Our target is a PTS EIIA type-1 domain-containing protein from Enterococcaceae, possibly one domain of a longer chain.

Here is its sequence: MFSLFKKKKAALHSPTTGTLIPLSKVSDPVFAEGMMGPGVAIEPSIAEIYSPVEGTITTVFPTKHAIGIKSKNGKEILLHIGIDTVELNGEGFDIQVKEGDKVSPDTLLVRVDHSLLKAKGKASTLMVLFPEEKDLPSVQERSVSAKEEIFSLD

The binder is a nanobody, which starts as: EVQLVESGGGVVQPGGSLRLSCAASGFNLKNHLMSWVRQAPGKGPEWVSAINWARGDGYYADSVKGRFTISRDNSKNTLYLQMNSLRPEDTALYYCAKDAESISKGRFDISSQGTLVTVSS

The predicted pose of the binder on its target:
Amino acid sequence: MFSLFKKKKAALHSPTTGTLIPLSKVSDPVFAEGMMGPGVAIEPSIAEIYSPVEGTITTVFPTKHAIGIKSKNGKEILLHIGIDTVELNGEGFDIQVKEGDKVSPDTLLVRVDHSLLKAKGKASTLMVLFPEEKDLPSVQERSVSAKEEIFSLD
Amino acid sequence: EVQLVESGGGVVQPGGSLRLSCAASGFNLKNHLMSWVRQAPGKGPEWVSAINWARGDGYYADSVKGRFTISRDNSKNTLYLQMNSLRPEDTALYYCAKDAESISKGRFDISSQGTLVTVSS
């Protein structure tokens, strides 16, 4: 009976400080129409990107613009940094993790040079995507701080 | 080395069907947003369809919706496009593309030969 008080629910934490927006408001239809899964977006105001969940790094893309994470509760997450940033071939991304690393919301994953992205004409919009999910809780536009809980992943 | 090899094109009458294949090597199809893109004579590239890598959900341009079906076989690392009810305006060179992240910008990394589809009466 008291074990019910110890049942931790997995949660999505903001990976950065900035403005949380619904994924449907991202200008690129690849993301806004859910072609890469449901999710949320953050317009970042700082360089640091932390893990949105407790879990394990499954993939660091060779172009460093995206990081795959398997949460402790088994959800697949794709952290996609910017729009069309695959074209930068890793420039502007200072990766701090590798495949197999265990992570938490306190773990720094990457530092992003937003000025470089801007100079190359790339939006810095951060997408937290759940490729295997059909739906997620709705969000409304608001300010968020890095590591802040956004919603439960149950 | 990433390679994409398209096949299955040909000449068909209006209302006919074709099935295109795209054999991928050097990466796992199941980890990427895969797309079909076509280029008609004298026109720029046009996005046709995409498949979500995780769930396998298909997405389609309005011009082909209800007639074309994108699919894949992860065990063969092969992408497919089933094209039914073909029209003359479907005549084009068809390519598959990996990681087509900005469909609205029309930017596609086409490094393959493609497969020609001709729909003619």

The site on the target combines a hydrophobic patch around Val30, Met35 and Met36, acidic residues including Asp28, Asp84 and Glu87, and a loop from Pro131 to Lys134. We number each chain sequentially, without an antibody scheme. All structures and outcomes here are computed, and none has been tested experimentally.

## Round 1: Arg55→Met

We begin with binder Arg55, which hydrogen-bonds to the target backbone at Pro131 and Glu133 and rests against Glu132. With methionine, predicted affinity falls. The complex cannot be modelled reliably, but methionine's inability to donate those bonds is a plausible cause.

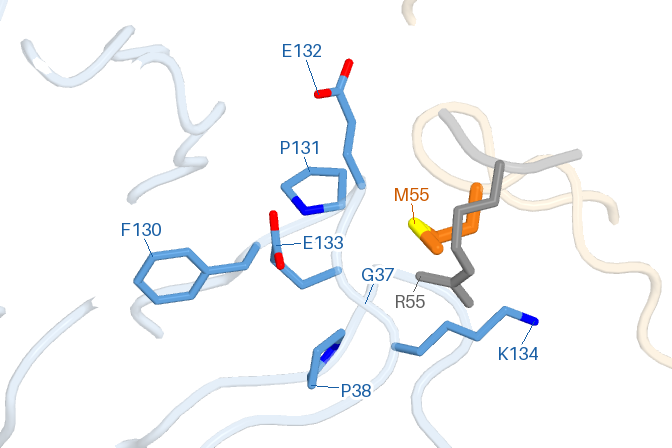
Arg55→Met, overlaid on the earlier pose near target Pro131 and Glu133, with the old side chain gray, the new orange and target residues blue. In every panel, a dashed line is a polar contact in that particular model; the text counts only contacts that most of the models share.

## Round 2: Leu33→Tyr

Binder Leu33 only grazes target Val30 and Met35. Tyrosine lowers predicted affinity and leaves the binder's placement uncertain. Perhaps the ring needs more room than this spot offers.

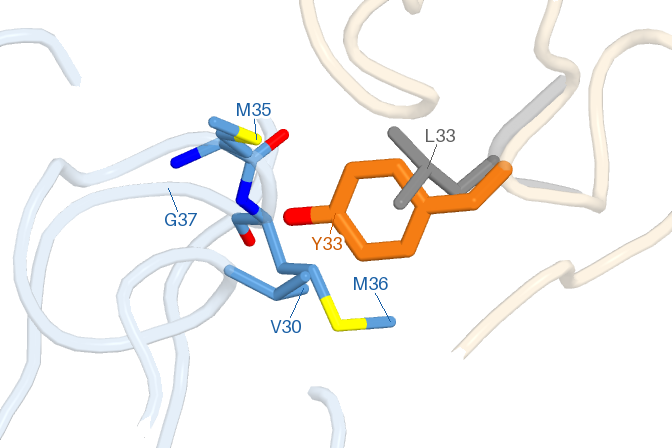
Leu33→Tyr, overlaid on the earlier pose beside target Val30 and Met35.

## Round 3: Trp53→Met + Arg55→Tyr

Binder Trp53 lies against target Met36, Leu78 and Pro131, while Arg55 bonds to the target's loop backbone. When both change, predicted affinity falls. No dependable structure emerges, and either substitution could be responsible.

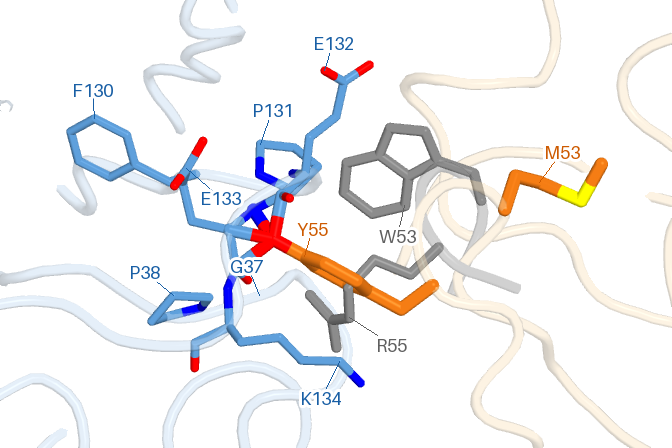
Trp53→Met + Arg55→Tyr, with target Phe130 through Lys134.

## Round 4: Arg55→Lys

Now lysine, also positively charged, replaces the arginine that bonds to target Pro131 and Glu133. Predicted affinity drops, with no clear binding geometry. Charge alone apparently cannot replace arginine's reach and branched hydrogen-bonding group.

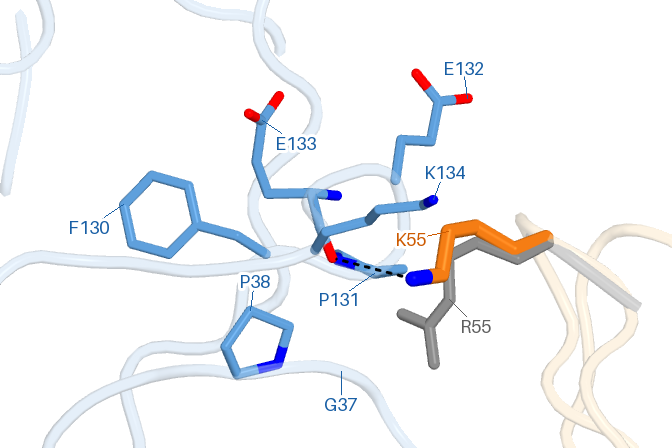
Arg55→Lys beside target Pro131, Glu132 and Glu133.

## Round 5: His32→Tyr

Binder His32 makes glancing contact with target Phe61. Tyrosine brings a fall in predicted affinity. The variant has no trustworthy pose, and so faint an original contact explains little.

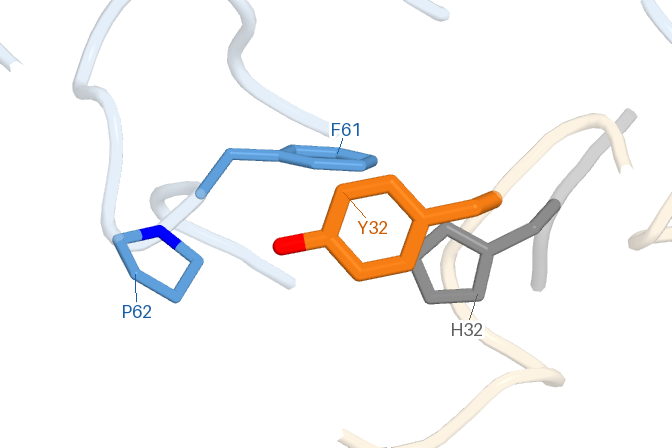
His32→Tyr near target Phe61 and Pro62.

## Round 6: Arg55→Gly + Glu101→Gln

Binder Glu101 hydrogen-bonds to target His65 and His80 and touches Val86. It becomes neutral, while the loop-binding Arg55 gives up its side chain. Predicted affinity falls, and the arrangement is unresolved. Polar contacts may suffer at either position.

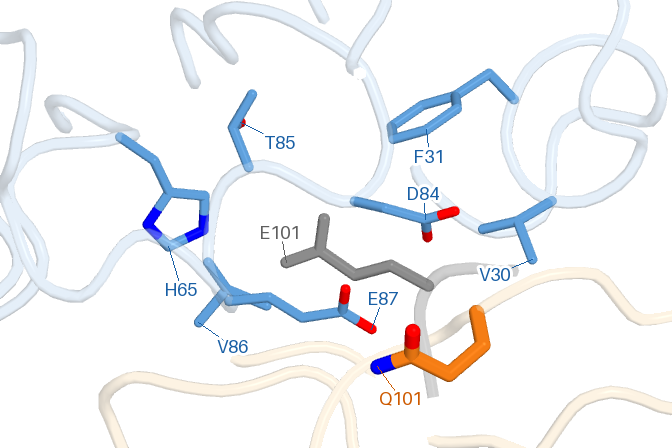
Glu101→Gln among target His65, Asp84 and Val86.

## Round 7: Leu33→Arg

We return to binder Leu33, at the fringe of target Val30 and Met35. Arginine sends predicted affinity down, without a convincing pose. Like tyrosine, it may be too large or polar for these hydrophobic neighbours.

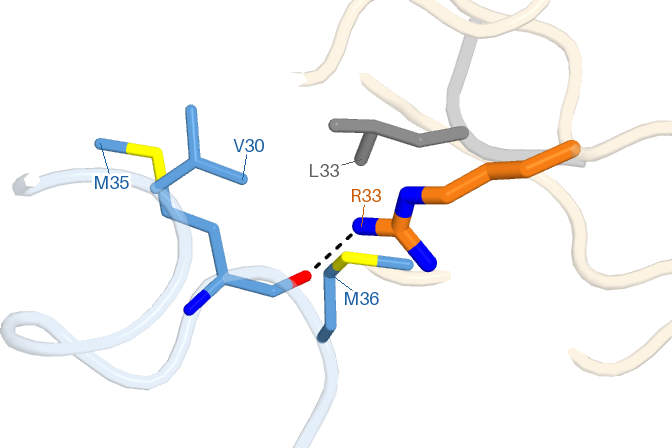
Leu33→Arg facing target Val30, Met35 and Met36.

## Round 8: Arg55→Leu + Ile103→Lys

Binder Ile103 sits against target Val30 and Met35, and Arg55 holds the target's loop backbone. Predicted affinity falls for this pair, so the starting design remains the current lead. The new contacts are uncertain; lost hydrogen bonds or a charge on the hydrophobic patch could each contribute.

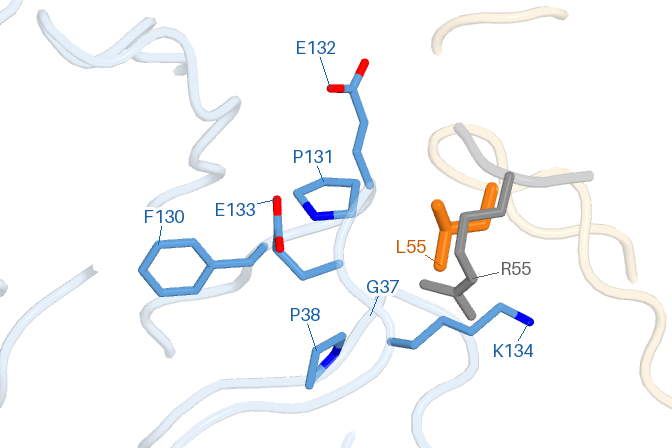
Arg55→Leu, overlaid on the earlier pose near target Pro131 through Lys134.

## Round 9: Tyr59→Phe

Binder Tyr59 lies on target Gly34 and Met35 and hydrogen-bonds to the Gly34 backbone. Phenylalanine removes just its hydroxyl. Predicted affinity rises sharply, and this becomes the current lead.

The hydrogen bond goes, but the ring keeps both packing contacts, and binder Leu33 now settles against target Met35. Possibly the hydroxyl cost more to remove from water than its bond repaid, or prevented a closer fit.

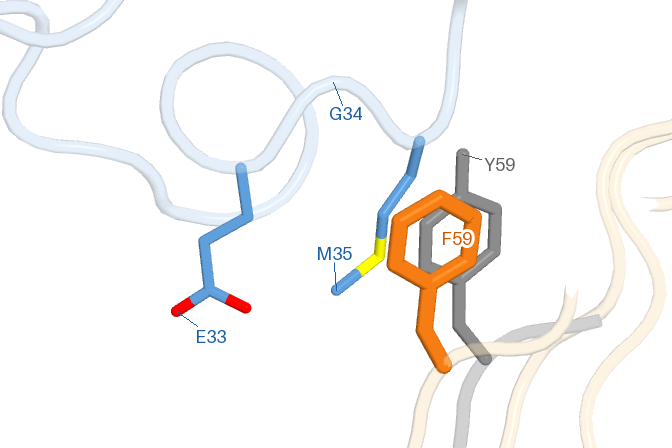
Tyr59→Phe beside target Gly34 and Met35.

## Round 10: Phe59→Leu

Leucine now replaces that ring over target Gly34 and Met35. Predicted affinity falls steeply, and no reliable pose remains. Since leucine is also hydrophobic, the ring's size and flat face probably matter.

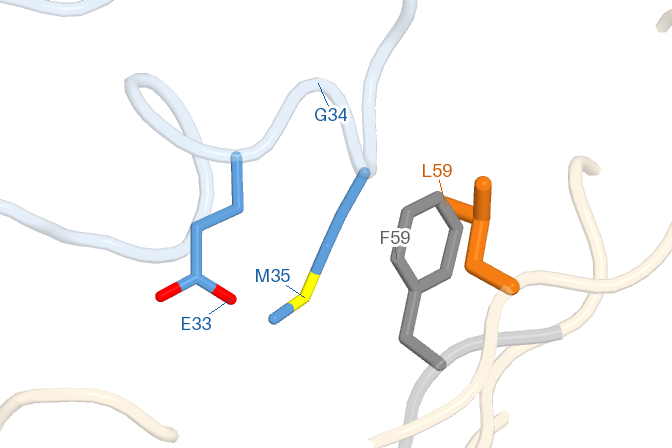
Phe59→Leu with target Glu33, Gly34 and Met35.

## Round 11: Ala50→Val + Asp109→Gly

Binder Ala50 just brushes target Met35, and binder Asp109 has no consistent partner across the interface. Together, the substitutions bring a large fall in predicted affinity. The geometry is uncertain, and the old contacts do not tell us why.

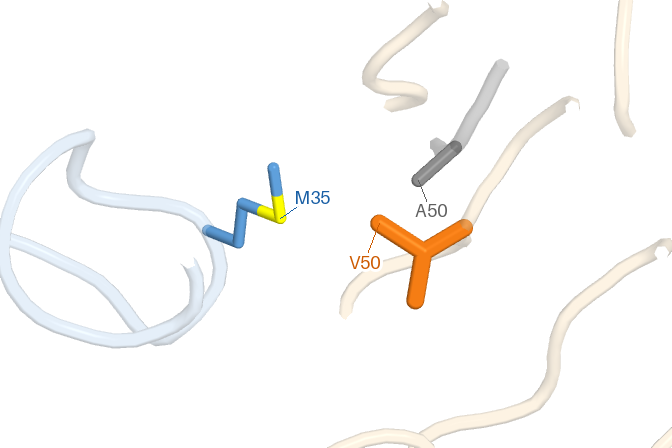
Ala50→Val next to target Met35.

## Round 12: Ala50→Val + Arg107→Lys

The same valine, beside target Met35, now accompanies a change at binder Arg107, which forms a salt bridge with target Glu87 near the positive Lys122. Predicted affinity falls.

Val50 contacts Met35 and Lys107 keeps the bridge, but binder Leu33 loses its packing against Met35. Valine may simply trade one contact for another, though we cannot separate the two substitutions.

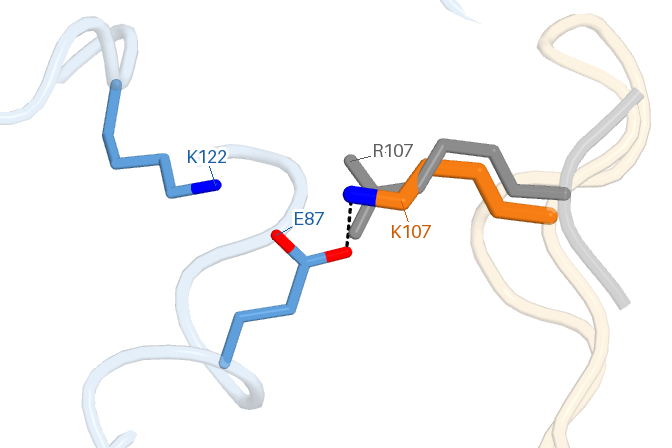
Arg107→Lys with target Glu87 and Lys122.

## Round 13: Arg107→Lys

Here the arginine bridging to target Glu87 changes alone. Predicted affinity falls below that of the current lead. Lysine makes no salt bridge in this model yet stays near target Lys122, so it seems to lose an attraction while keeping a repulsion.

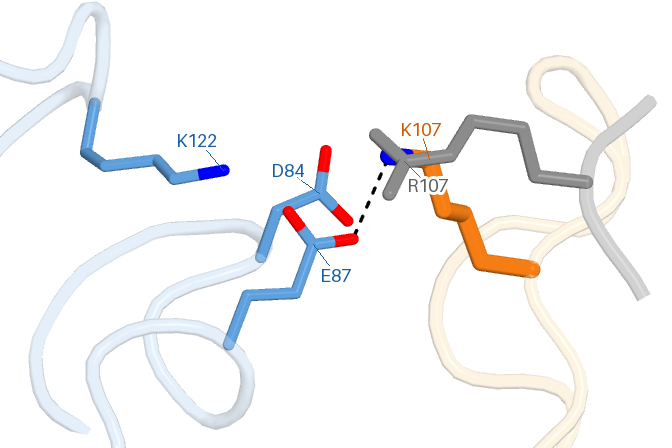
Arg107→Lys near target Asp84, Glu87 and Lys122.

## Round 14: Glu101→Tyr

In the current lead, binder Glu101 rests against target Met36. With tyrosine, predicted affinity declines. The ring reaches target His80 and Val86 as well as Met36, but binder Leu33 loosens from target Met35. The added bulk may disturb neighbouring packing.

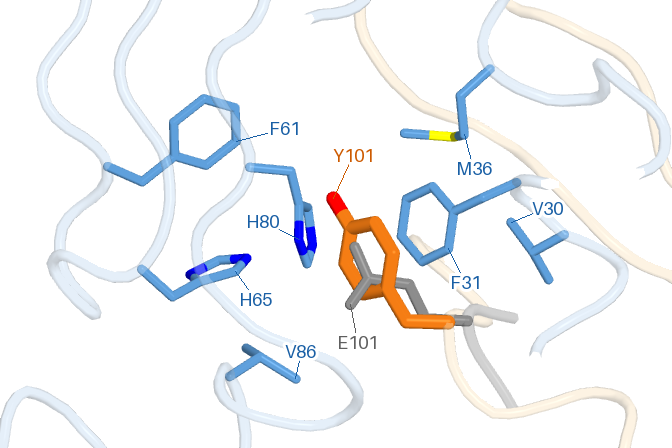
Glu101→Tyr among target Met36, His80 and Val86.

## Round 15: Ile103→Trp + Arg107→Tyr

Aromatic residues replace binder Ile103, on target Val30 and Met35, and binder Arg107, paired with target Glu87. The fall in predicted affinity is large. Trp103 keeps the same partners, while Tyr107 touches Glu87 without a salt bridge. Lost charge pairing is a plausible cause, though tryptophan's bulk could contribute.

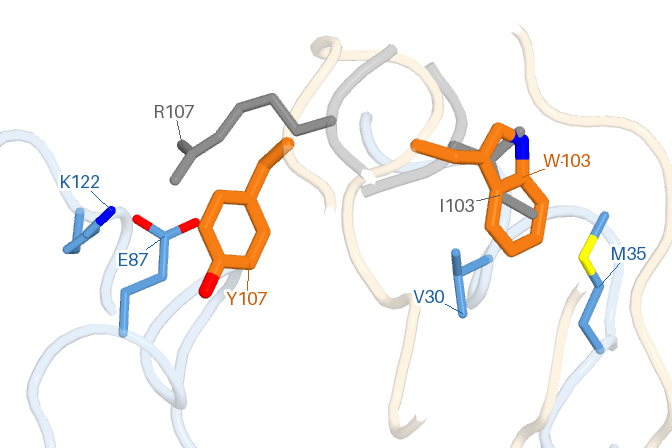
Ile103→Trp + Arg107→Tyr, with target Val30, Met35 and Glu87.

## Round 16: Ile103→Thr

This time binder Ile103, against target Val30 and Met35, changes by itself. Predicted affinity falls. Threonine retains only Met35, and although binder Arg107 is no longer close to target Lys122, the smaller, more polar side chain probably covers the patch less well.

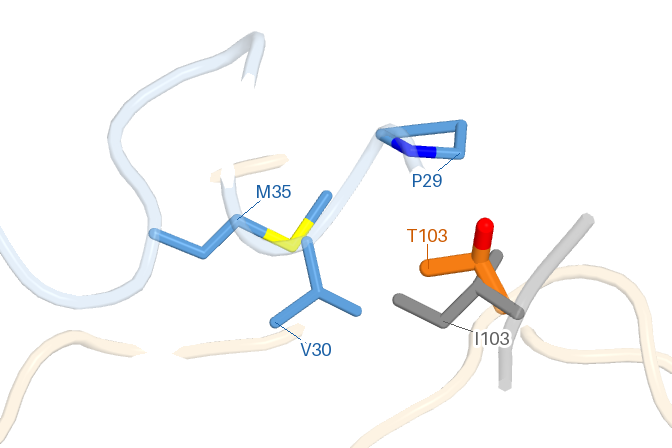
Ile103→Thr beside target Pro29, Val30 and Met35.

## Round 17: Arg55→Glu

In the current lead, binder Arg55 lies against target Glu132 and the like-charged Lys134. Reversing its charge makes predicted affinity plunge and leaves the pose undetermined. Repulsion from target Glu132 and Glu133 may add to the cost of losing arginine's shape.

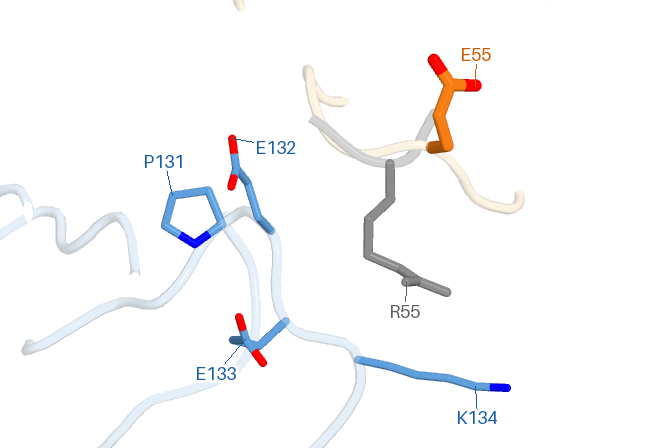
Arg55→Glu, overlaid on the earlier pose near target Glu132, Glu133 and Lys134.

## Round 18: Arg107→Lys + Asp109→Gly

Binder Arg107, the partner of target Glu87, changes together with binder Asp109, which makes no lasting target contact. Predicted affinity rises strongly, and both substitutions are kept.

Lys107 now bridges to target Asp84 and Glu87, still near Lys122. Binder Leu33 gains target Val30, while binder Glu101 meets target Phe31 and hydrogen-bonds to the Asp84 backbone. In exchange, binder Ile103 leaves target Met35, and binder Lys105 loses its bridge to Asp84.

Lysine alone lowers predicted affinity, so Gly109 makes the difference here, although it has no steady contact either. It may let the binder's loop rearrange, or remove a charge competing for the lysine. It is never tried alone, and its result alongside Val50 suggests that its benefit depends on context.

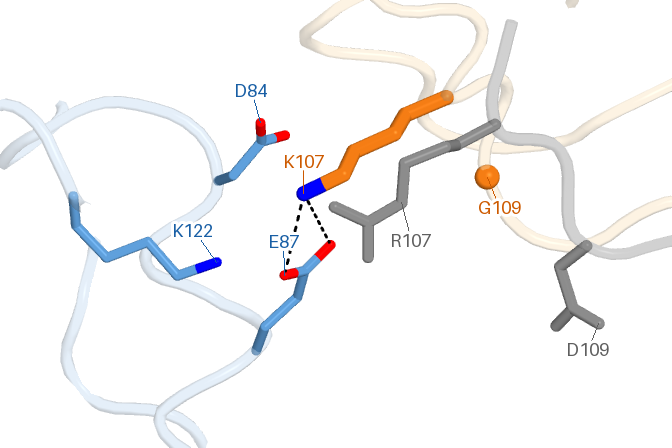
Arg107→Lys + Asp109→Gly, with target Asp84, Glu87 and Lys122.

## What this target wants

The best design overall carries Tyr59→Phe + Arg107→Lys + Asp109→Gly. Its interface is modelled with confidence, and its predicted affinity is far above the starting design's.

Its sequence is: EVQLVESGGGVVQPGGSLRLSCAASGFNLKNHLMSWVRQAPGKGPEWVSAINWARGDGFYADSVKGRFTISRDNSKNTLYLQMNSLRPEDTALYYCAKDAESISKGKFGISSQGTLVTVSS

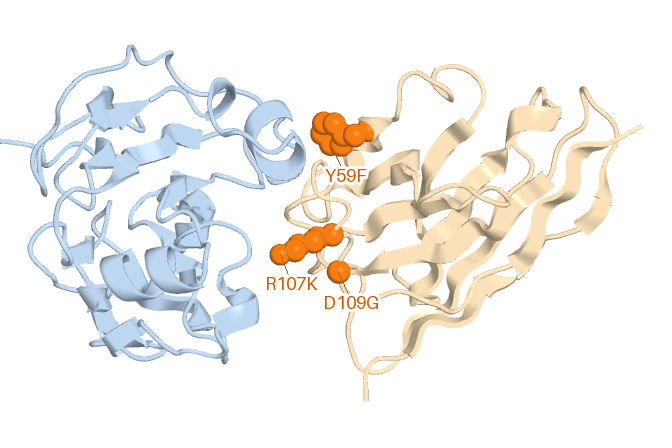
The whole final complex, with the target pale blue, the binder pale orange and side chains that differ from the start as orange spheres.

The predictions favor close hydrophobic coverage of the target's Val30, Met35 and Met36 patch. On the binder, that means phenylalanine at 59, ahead of tyrosine or leucine, and medium-sized aliphatic residues at 33 and 103. Binder Trp47 and Trp53 also cover this patch, though neither is varied alone.

Around it, they favor keeping binder Arg55 against the target's Pro131 to Lys134 loop, and binder Glu101 bonded to target His80. Target Asp84 and Glu87 suit a positive residue at binder position 107, with lysine surpassing arginine only alongside Gly109. Binder Asn52, Ser102 and Ser104 add hydrogen bonds whose importance is untested.

The predictions argue against replacing Arg55, placing tyrosine at 32, 33 or 101, putting arginine at 33, or shrinking Ile103 to threonine. Both pairs containing Val50 also fare worse. More broadly, they favor judging the whole interface: giving up a hydrogen bond can help, adding contacts can hurt, and a substitution that loses alone can gain with a partner.